Q: The target is a CGNR zinc finger domain-containing protein from Streptomyces.

Target sequence: MHAVRDHAEAVLHALLYGTEPAEPHLRALTEAQPAAPAVRELIWDGTAVTAAIHRSGPLGVRLAARLAEAAADLLTDPAIGRLKRCEADDCVRLFLPAHPRRRWCSAGRCGKRMRGPPLPAP

Starting minibinder: RINDLEDFTEEEFLTAFSELFGSGHADEAARQYRRFRRRARRGNPEEAVREFLRWLLLFYVTLYDDDDFQ

This is the structural model for those sequences.
Amino acid sequence: MHAVRDHAEAVLHALLYGTEPAEPHLRALTEAQPAAPAVRELIWDGTAVTAAIHRSGPLGVRLAARLAEAAADLLTDPAIGRLKRCEADDCVRLFLPAHPRRRWCSAGRCGKRMRGPPLPAP
Amino acid sequence: RINDLEDFTEEEFLTAFSELFGSGHADEAARQYRRFRRRARRGNPEEAVREFLRWLLLFYVTLYDDDDFQ
Repeated sequence: MHAVRDHAEAVLHALLYGTEPAEPHLRALTEAQPAAPAVRELIWDGTAVTAAIHRSGPLGVRLAARLAEAAADLLTDPAIGRLKRCEADDCVRLFLPAHPRRRWCSAGRCGKRMRGPPLPAP
Repeated sequence: RINDLEDFTEEEFLTAFSELFGSGHADEAARQYRRFRRRARRGNPEEAVREFLRWLLLFYVTLYDDDDFQ
């Protein structure tokens, strides 16, 4: 089982750069989902029928399937058009800006670093 | 998923996370998992899960969504 991360990263990078995502990455994100599908388990609790969402299988397979679903939601969200790379020095992170002019992936981390004292010269 | 919270303890999540992403960011993953659990209890659990999973995806390519899950 390969990391859903590598496939999501490849698609996000393609979207950031404005290129076509490679089909094998899209296929892998699709195919990770049925490996541990979300199933509504119906349970009688003594008074009512209730449901719990369950996935079966190894922990890694279950998390990968949930992440692949989340990746599908992220990649198809219209907000994905706002995807940006952090402008902080030496940061390669991607983010969805909450505000149109946001330049850093986190105001608390990368923003603080860029607004703090200058780093010593090498 | 938030509806899978009862299926994962923090230890189980970190085990799965480390298998998928390696252990180099496990401490940060643990902090964010605990933060998401607190937010789920306090407010809308479905929104908390969605934001946590987006952080997880973007953190592994990106980072630092610690206090900005609004």

A: All structures and binding effects discussed here are computed predictions rather than measurements.

Q: The first candidate changes the binder's N to L at position 3, F to K at 13, A to S at 16 and L to Q at 57. Does it weaken or strengthen association with the target?

A: It is predicted to weaken it greatly, so the starting design remains the reference. There, binder F13 and A16 touch target L63, and binder L57 lies against target L67, A70 and A71. Polar replacements probably suit this hydrophobic surface poorly, but the candidate cannot be placed reliably enough to read its contacts.

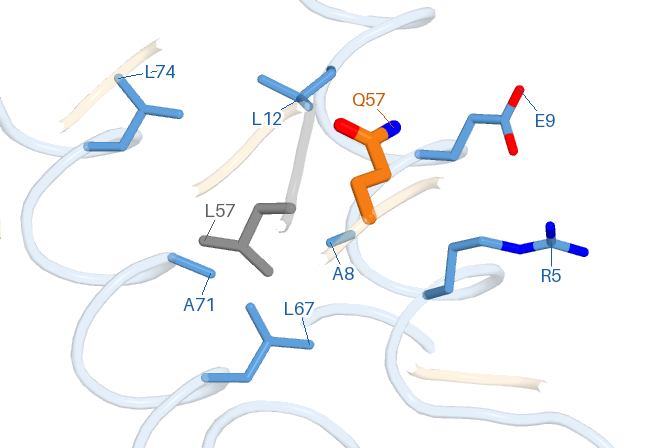
L to Q at position 57, with the old side chain gray, the new one orange and target residues, including L67, A71 and L74, blue. Only one of the repeated predictions is pictured each time, with dashes for its possible hydrogen bonds; the text goes by what most predictions agree on, which may be fewer bonds.

Q: What would you expect F to M at position 8 and L to I at 20 to do to binding?

A: Probably weaken it. Binder F8 nestles against target L59, R62 and L63, whereas M8 finds no lasting partner. Position 20 keeps target L63 but loses A64, and the binder shifts. Losing the aromatic ring may matter, though neither substitution is isolated.

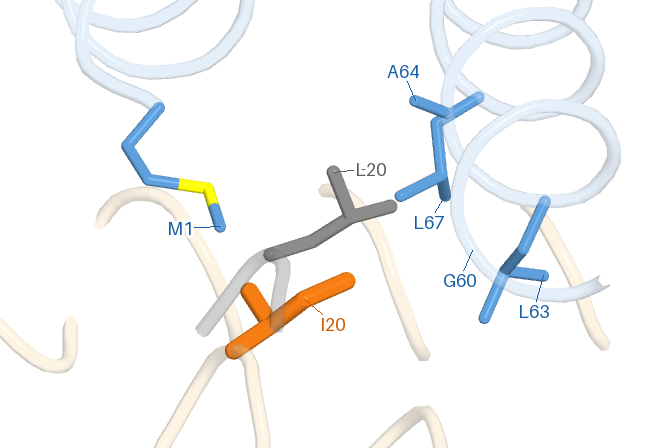
L to I at position 20, with target L63, A64 and L67.

Q: Do E to Q at position 19 and Y to R at 64 impair binding?

A: No, predicted binding improves, and this becomes the reference. Binder E19 only grazes target G60, while Q19 hydrogen-bonds to its backbone. Binder Y64 has no stable contact, but R64 forms salt bridges with target D6 and E9. These gains apparently outweigh placing a positive charge against target R5.

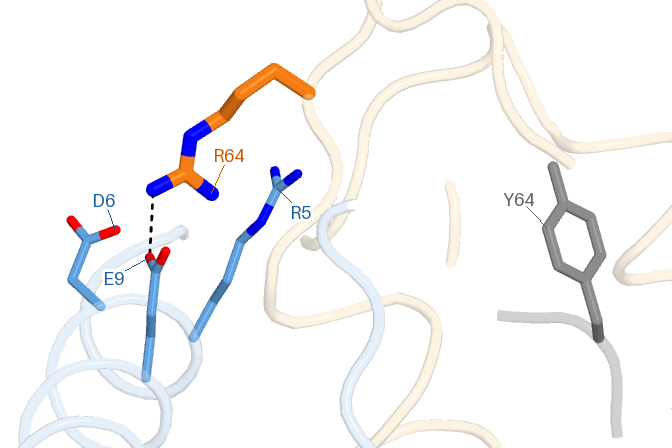
Y to R at position 64, with the old binder laid onto the new pose beside target R5, D6 and E9.

Q: Would E to A at position 28, L to Q at 53, L to A at 57 and F to Y at 69 hurt how the binder sticks?

A: Yes, they are predicted to hurt badly. Binder L53 rests on target R66 and A70, which Q53 merely brushes. Binder A57 keeps target A70 and L74 but no longer reaches L67 or A71, and position 69 loses target D90. Thinner hydrophobic packing along the binder's third helix is a plausible cause.

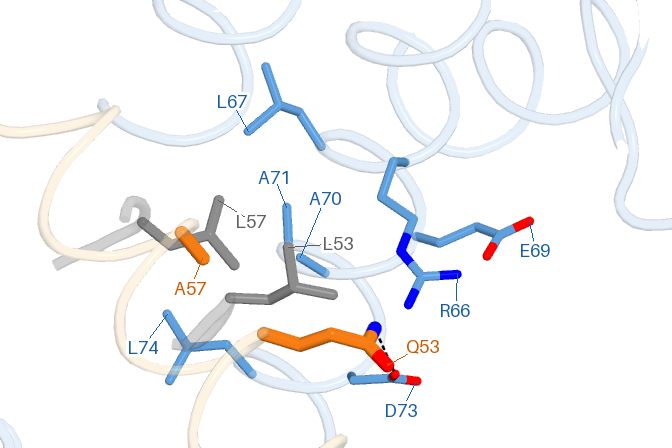
L to A at position 57 and L to Q at 53, with target R66, L67, A70 and L74.

Q: Would R to Q at position 1, E to D at 6, D to G at 7 and R to Y at 64 compromise the binder's hold?

A: Yes, the modelled hold loosens. Binder D6 gains salt bridges to target R55 and R66, but binder Y64 gives up those to target D6 and E9. The loss at that acidic patch may outweigh the gain.

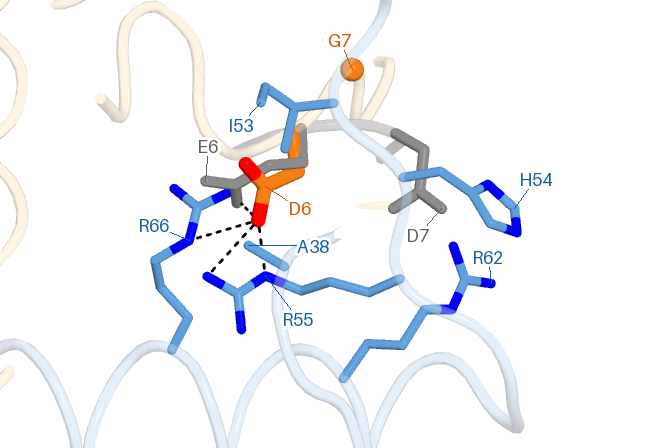
E to D at position 6 and D to G at 7, with target I53, R55 and R66.

Q: True or false: against the reference, D to E at position 7 and G to L at 22 change binding very little.

A: False; predicted binding deteriorates. The longer binder E7 makes salt bridges with target R55 and R66, while L22 loses glycine's faint contact with target H2. The binder also shifts, separating its Q19 from target G60 and its L20 from target L63, which may cost more than the bridges supply.

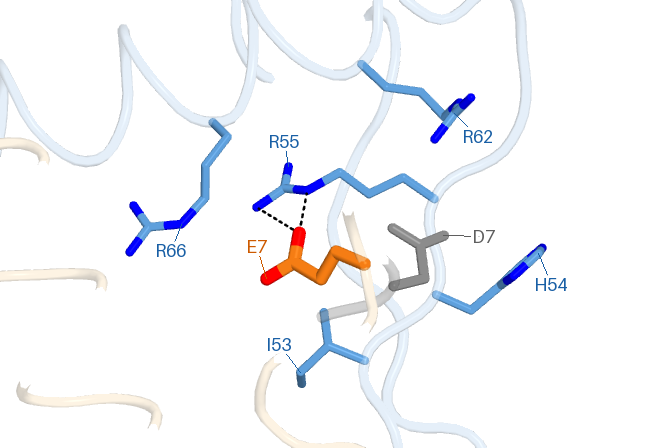
D to E at position 7, with target I53, R55 and R66.

Q: Do E to D at position 6 and L to Y at 20 weaken or strengthen the association?

A: They weaken it in the predictions. Position 6 stays disengaged. Binder Y20 trades leucine's packing against target L63 and A64 for G60, and binder Q19 loses its hydrogen bond. Tyrosine may be too bulky for this spot on the first helix.

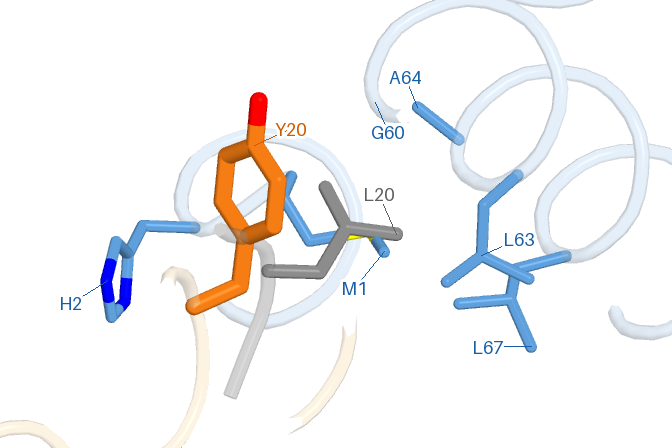
L to Y at position 20, with target M1, G60, L63 and A64.

Q: What, if anything, should F to Y at position 21 and L to M at 58 do to binding strength?

A: They are expected to reduce it. Binder Y21 keeps phenylalanine's partners, target R5 and L67. Binder M58 exchanges target L96 for F95 and loses a backbone hydrogen bond with target L94, suggesting that leucine seats the third helix better.

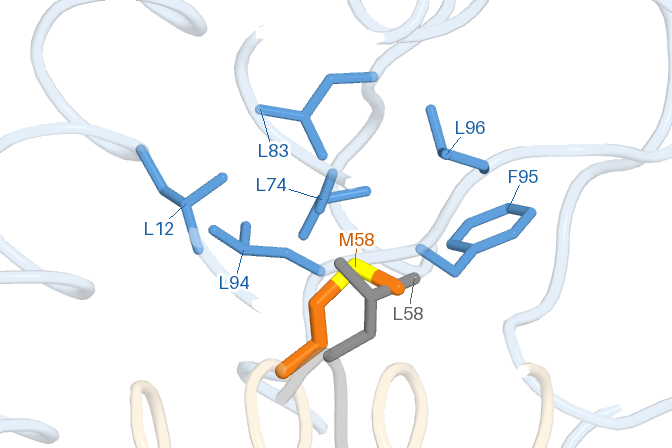
L to M at position 58, with target L74, L94, F95 and L96.

Q: Do A to E at position 16 and L to V at 63 impair binding?

A: Yes, predicted binding is severely impaired. Binder A16 fits against target L59 and L63; E16 keeps only L59, and the binder moves. Binder V63 also loses the backbone hydrogen bond to target R5. A larger, charged residue probably fits poorly between those leucines.

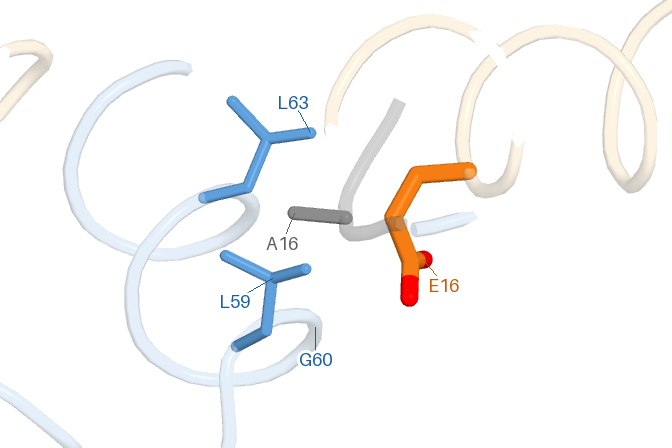
A to E at position 16, with target L59, G60 and L63.

Q: Would L to I at position 20 and T to S at 62 hurt binding?

A: No, they are predicted to help, and both enter the reference. Binder I20 keeps target L63 and A64 and trades M1 for L67. Binder T62 hydrogen-bonds to the backbone of target V92, whereas S62 bonds to target E9 and H13. Isoleucine also appears in the weaker candidate carrying M8, so its value may depend on its companions.

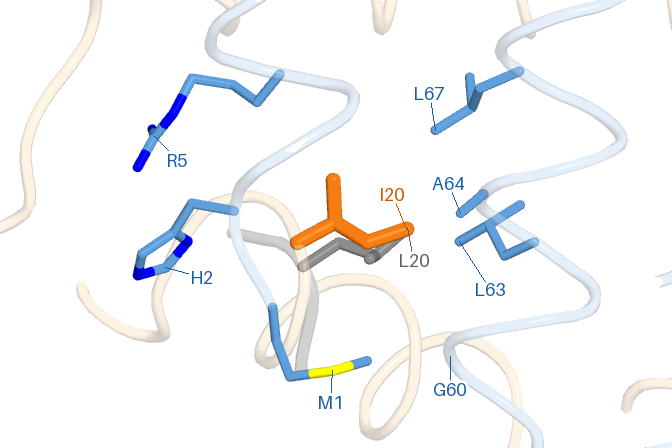
L to I at position 20, with target H2, L63, A64 and L67.

Q: Would R to K at position 1, L to F at 57, R to K at 64 and D to E at 67 compromise the hold?

A: Yes, severely, according to the predictions. Binder F57 leaves target L67 and A70 for A8 and L12, and binder I20 loses its backbone bond to target H2. Binder K64 keeps the salt bridge to target E9, and positions 1 and 67 hardly participate, so the bulky ring is the likeliest suspect.

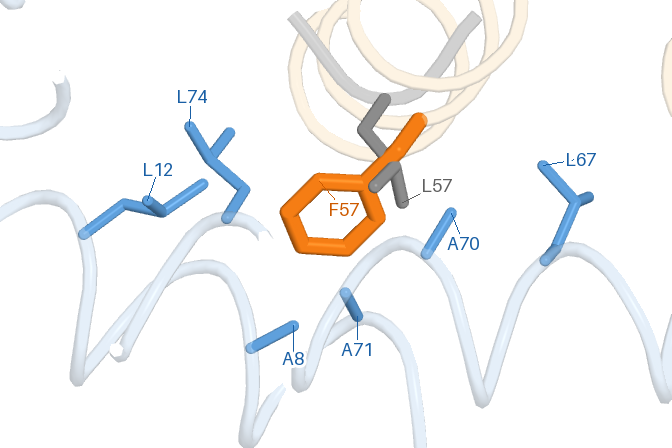
L to F at position 57, with target A8, L12, L67 and A70.

Q: True or false: E to D at position 6 and F to M at 8 leave binding much as it is.

A: False; computed binding deteriorates sharply. Position 6 has no stable contact either way, while binder M8 again abandons target L59, R62 and L63. The binder shifts, and its E12 and F13 lose their packing too. Both candidates with M8 point to F8 as an anchor.

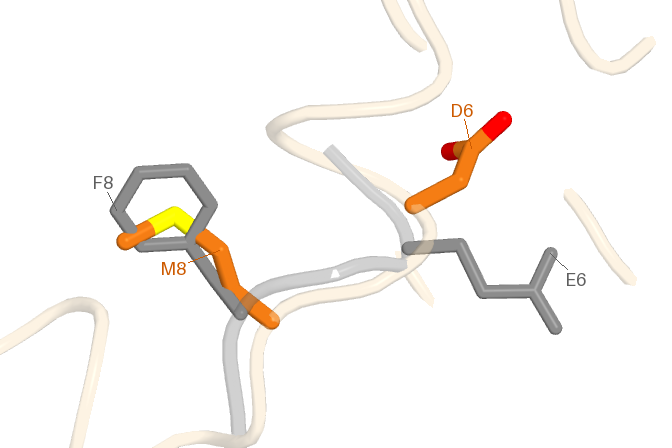
F to M at position 8 and E to D at 6, with the old binder laid onto the new pose and no target residue near enough to draw.

Q: Do G to M at position 22, L to Y at 57, F to Q at 59 and L to W at 63 weaken or strengthen the association?

A: They are predicted to weaken it. Binder Y57 gains target A8 but loses A70 and L74. Binder Q59 replaces packing against target R93 and C105 with a hydrogen bond to R93, and W63 loses target V92. The binder repositions, perhaps again because a ring fits poorly at 57.

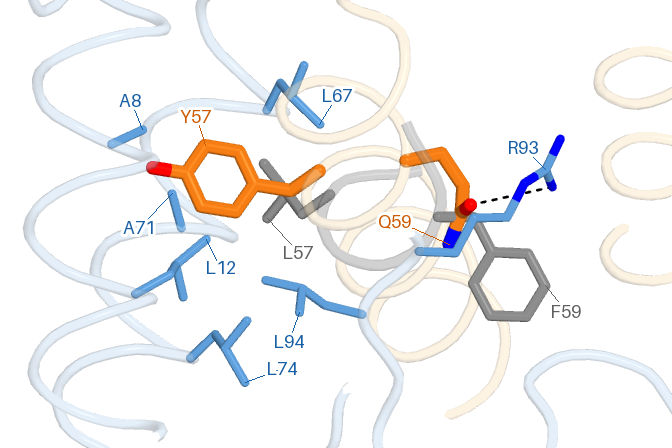
L to Y at position 57 and F to Q at 59, with target A8, L67, A71 and R93.

Q: What would you expect from D to F at position 7 and L to S at 53?

A: Much weaker predicted binding. Binder F7 finds no steady partner. Binder S53 hydrogen-bonds to target R66 but gives up leucine's packing against R66 and A70, and the pose changes. As with glutamine, a polar side chain seems a poor replacement here.

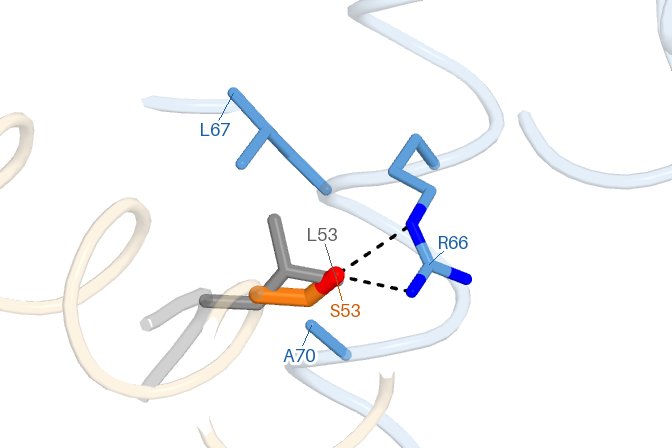
L to S at position 53, with target R66, L67 and A70.

Q: Do D to F at position 4 and S to N at 18 impair binding?

A: Yes, modelled binding is impaired. Binder F4 still touches target I53 and R66 but cannot make aspartate's salt bridges to R55 and R66. Position 18 engages the target in neither form, so the lost charge is the likelier explanation.

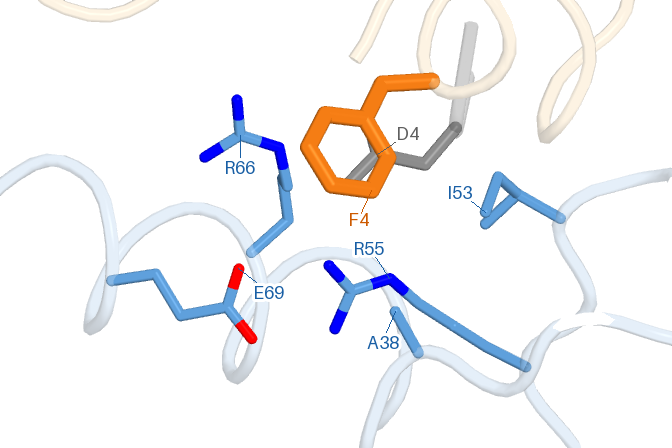
D to F at position 4, with target I53, R55, R66 and E69.

Q: Would E to D at position 6, D to G at 7, F to T at 59 and L to D at 63 hurt how the binder sticks?

A: No, they are expected to help, and this becomes the reference. Binder D6 takes over the salt bridges to target R55 and R66 from binder D4. Among these candidates it makes them only alongside G7, so glycine may let the loop turn suitably. Binder T59 keeps target R93 but loses C105, and binder D63 adds a salt bridge to R93. Unlike the earlier candidate with D6 and G7, this one retains R64, though no single substitution can take the credit.

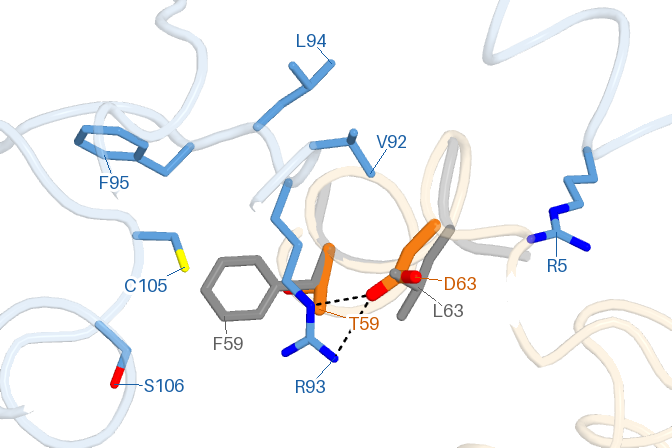
L to D at position 63 and F to T at 59, with target R5, V92, R93 and C105.

Q: Would I to L at position 20, T to L at 59, Y to W at 60 and S to T at 62 compromise the hold?

A: Yes, the predicted hold slackens, so the reference stands. Binder W60 gains packing against target V4, R5, A64 and L67 but loses its backbone bond to R5. Binder L20 loses target L67, L59 only skims target R93, and T62 lacks serine's bonds to target E9 and H13. The added hydrophobic contact apparently fails to compensate.

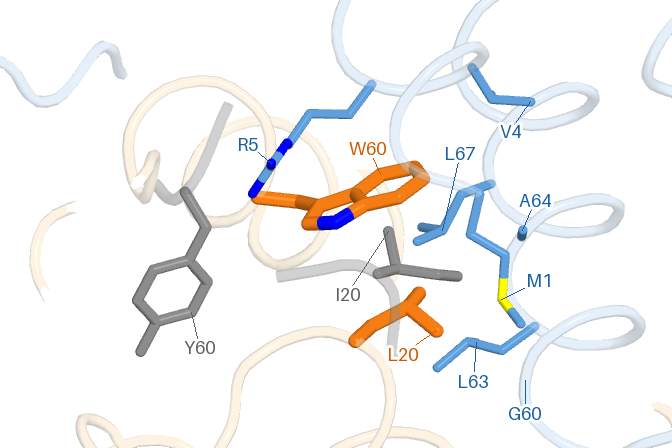
I to L at position 20 and Y to W at 60, with target V4, R5, L63 and L67.

Q: Which design comes out best overall?

A: The sixteenth candidate, which has a confidently modelled interface and far better predicted binding than the start. It carries D6, G7, Q19, I20, T59, S62, D63 and R64.

Its sequence: RINDLDGFTEEEFLTAFSQIFGSGHADEAARQYRRFRRRARRGNPEEAVREFLRWLLLTYVSDRDDDDFQ

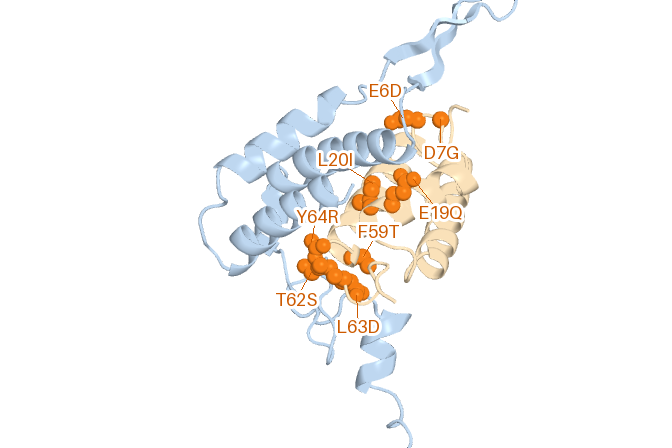
The whole final complex, with the target pale blue, the binder pale orange and side chains that differ from the start as orange spheres.

Q: What does this target want from a binder?

A: The predictions favor a closely fitted hydrophobic center. Binder F8, F13, a small A16 and an aliphatic residue at 20 cover the area around target L59 and L63. Binder leucines 53, 57 and 58 continue across target L67, A70, L74 and L94.

Around that center, they favor complementary polar groups: an aspartate at binder position 4 or 6 for target R55 and R66, another at 63 for target R93, and arginine at 64 for target D6 and E9. Binder Q19 supplies a hydrogen bond to target G60, and binder S62 bonds to target E9 and H13.

They disfavor methionine at binder position 8 or 58, polar residues at 13, 16 or 53, tyrosine at 20, and small, polar or aromatic replacements at 57. These preferences are inferred from grouped substitutions, but they suggest that new salt bridges help only when the central packing and existing charge pairs are largely preserved.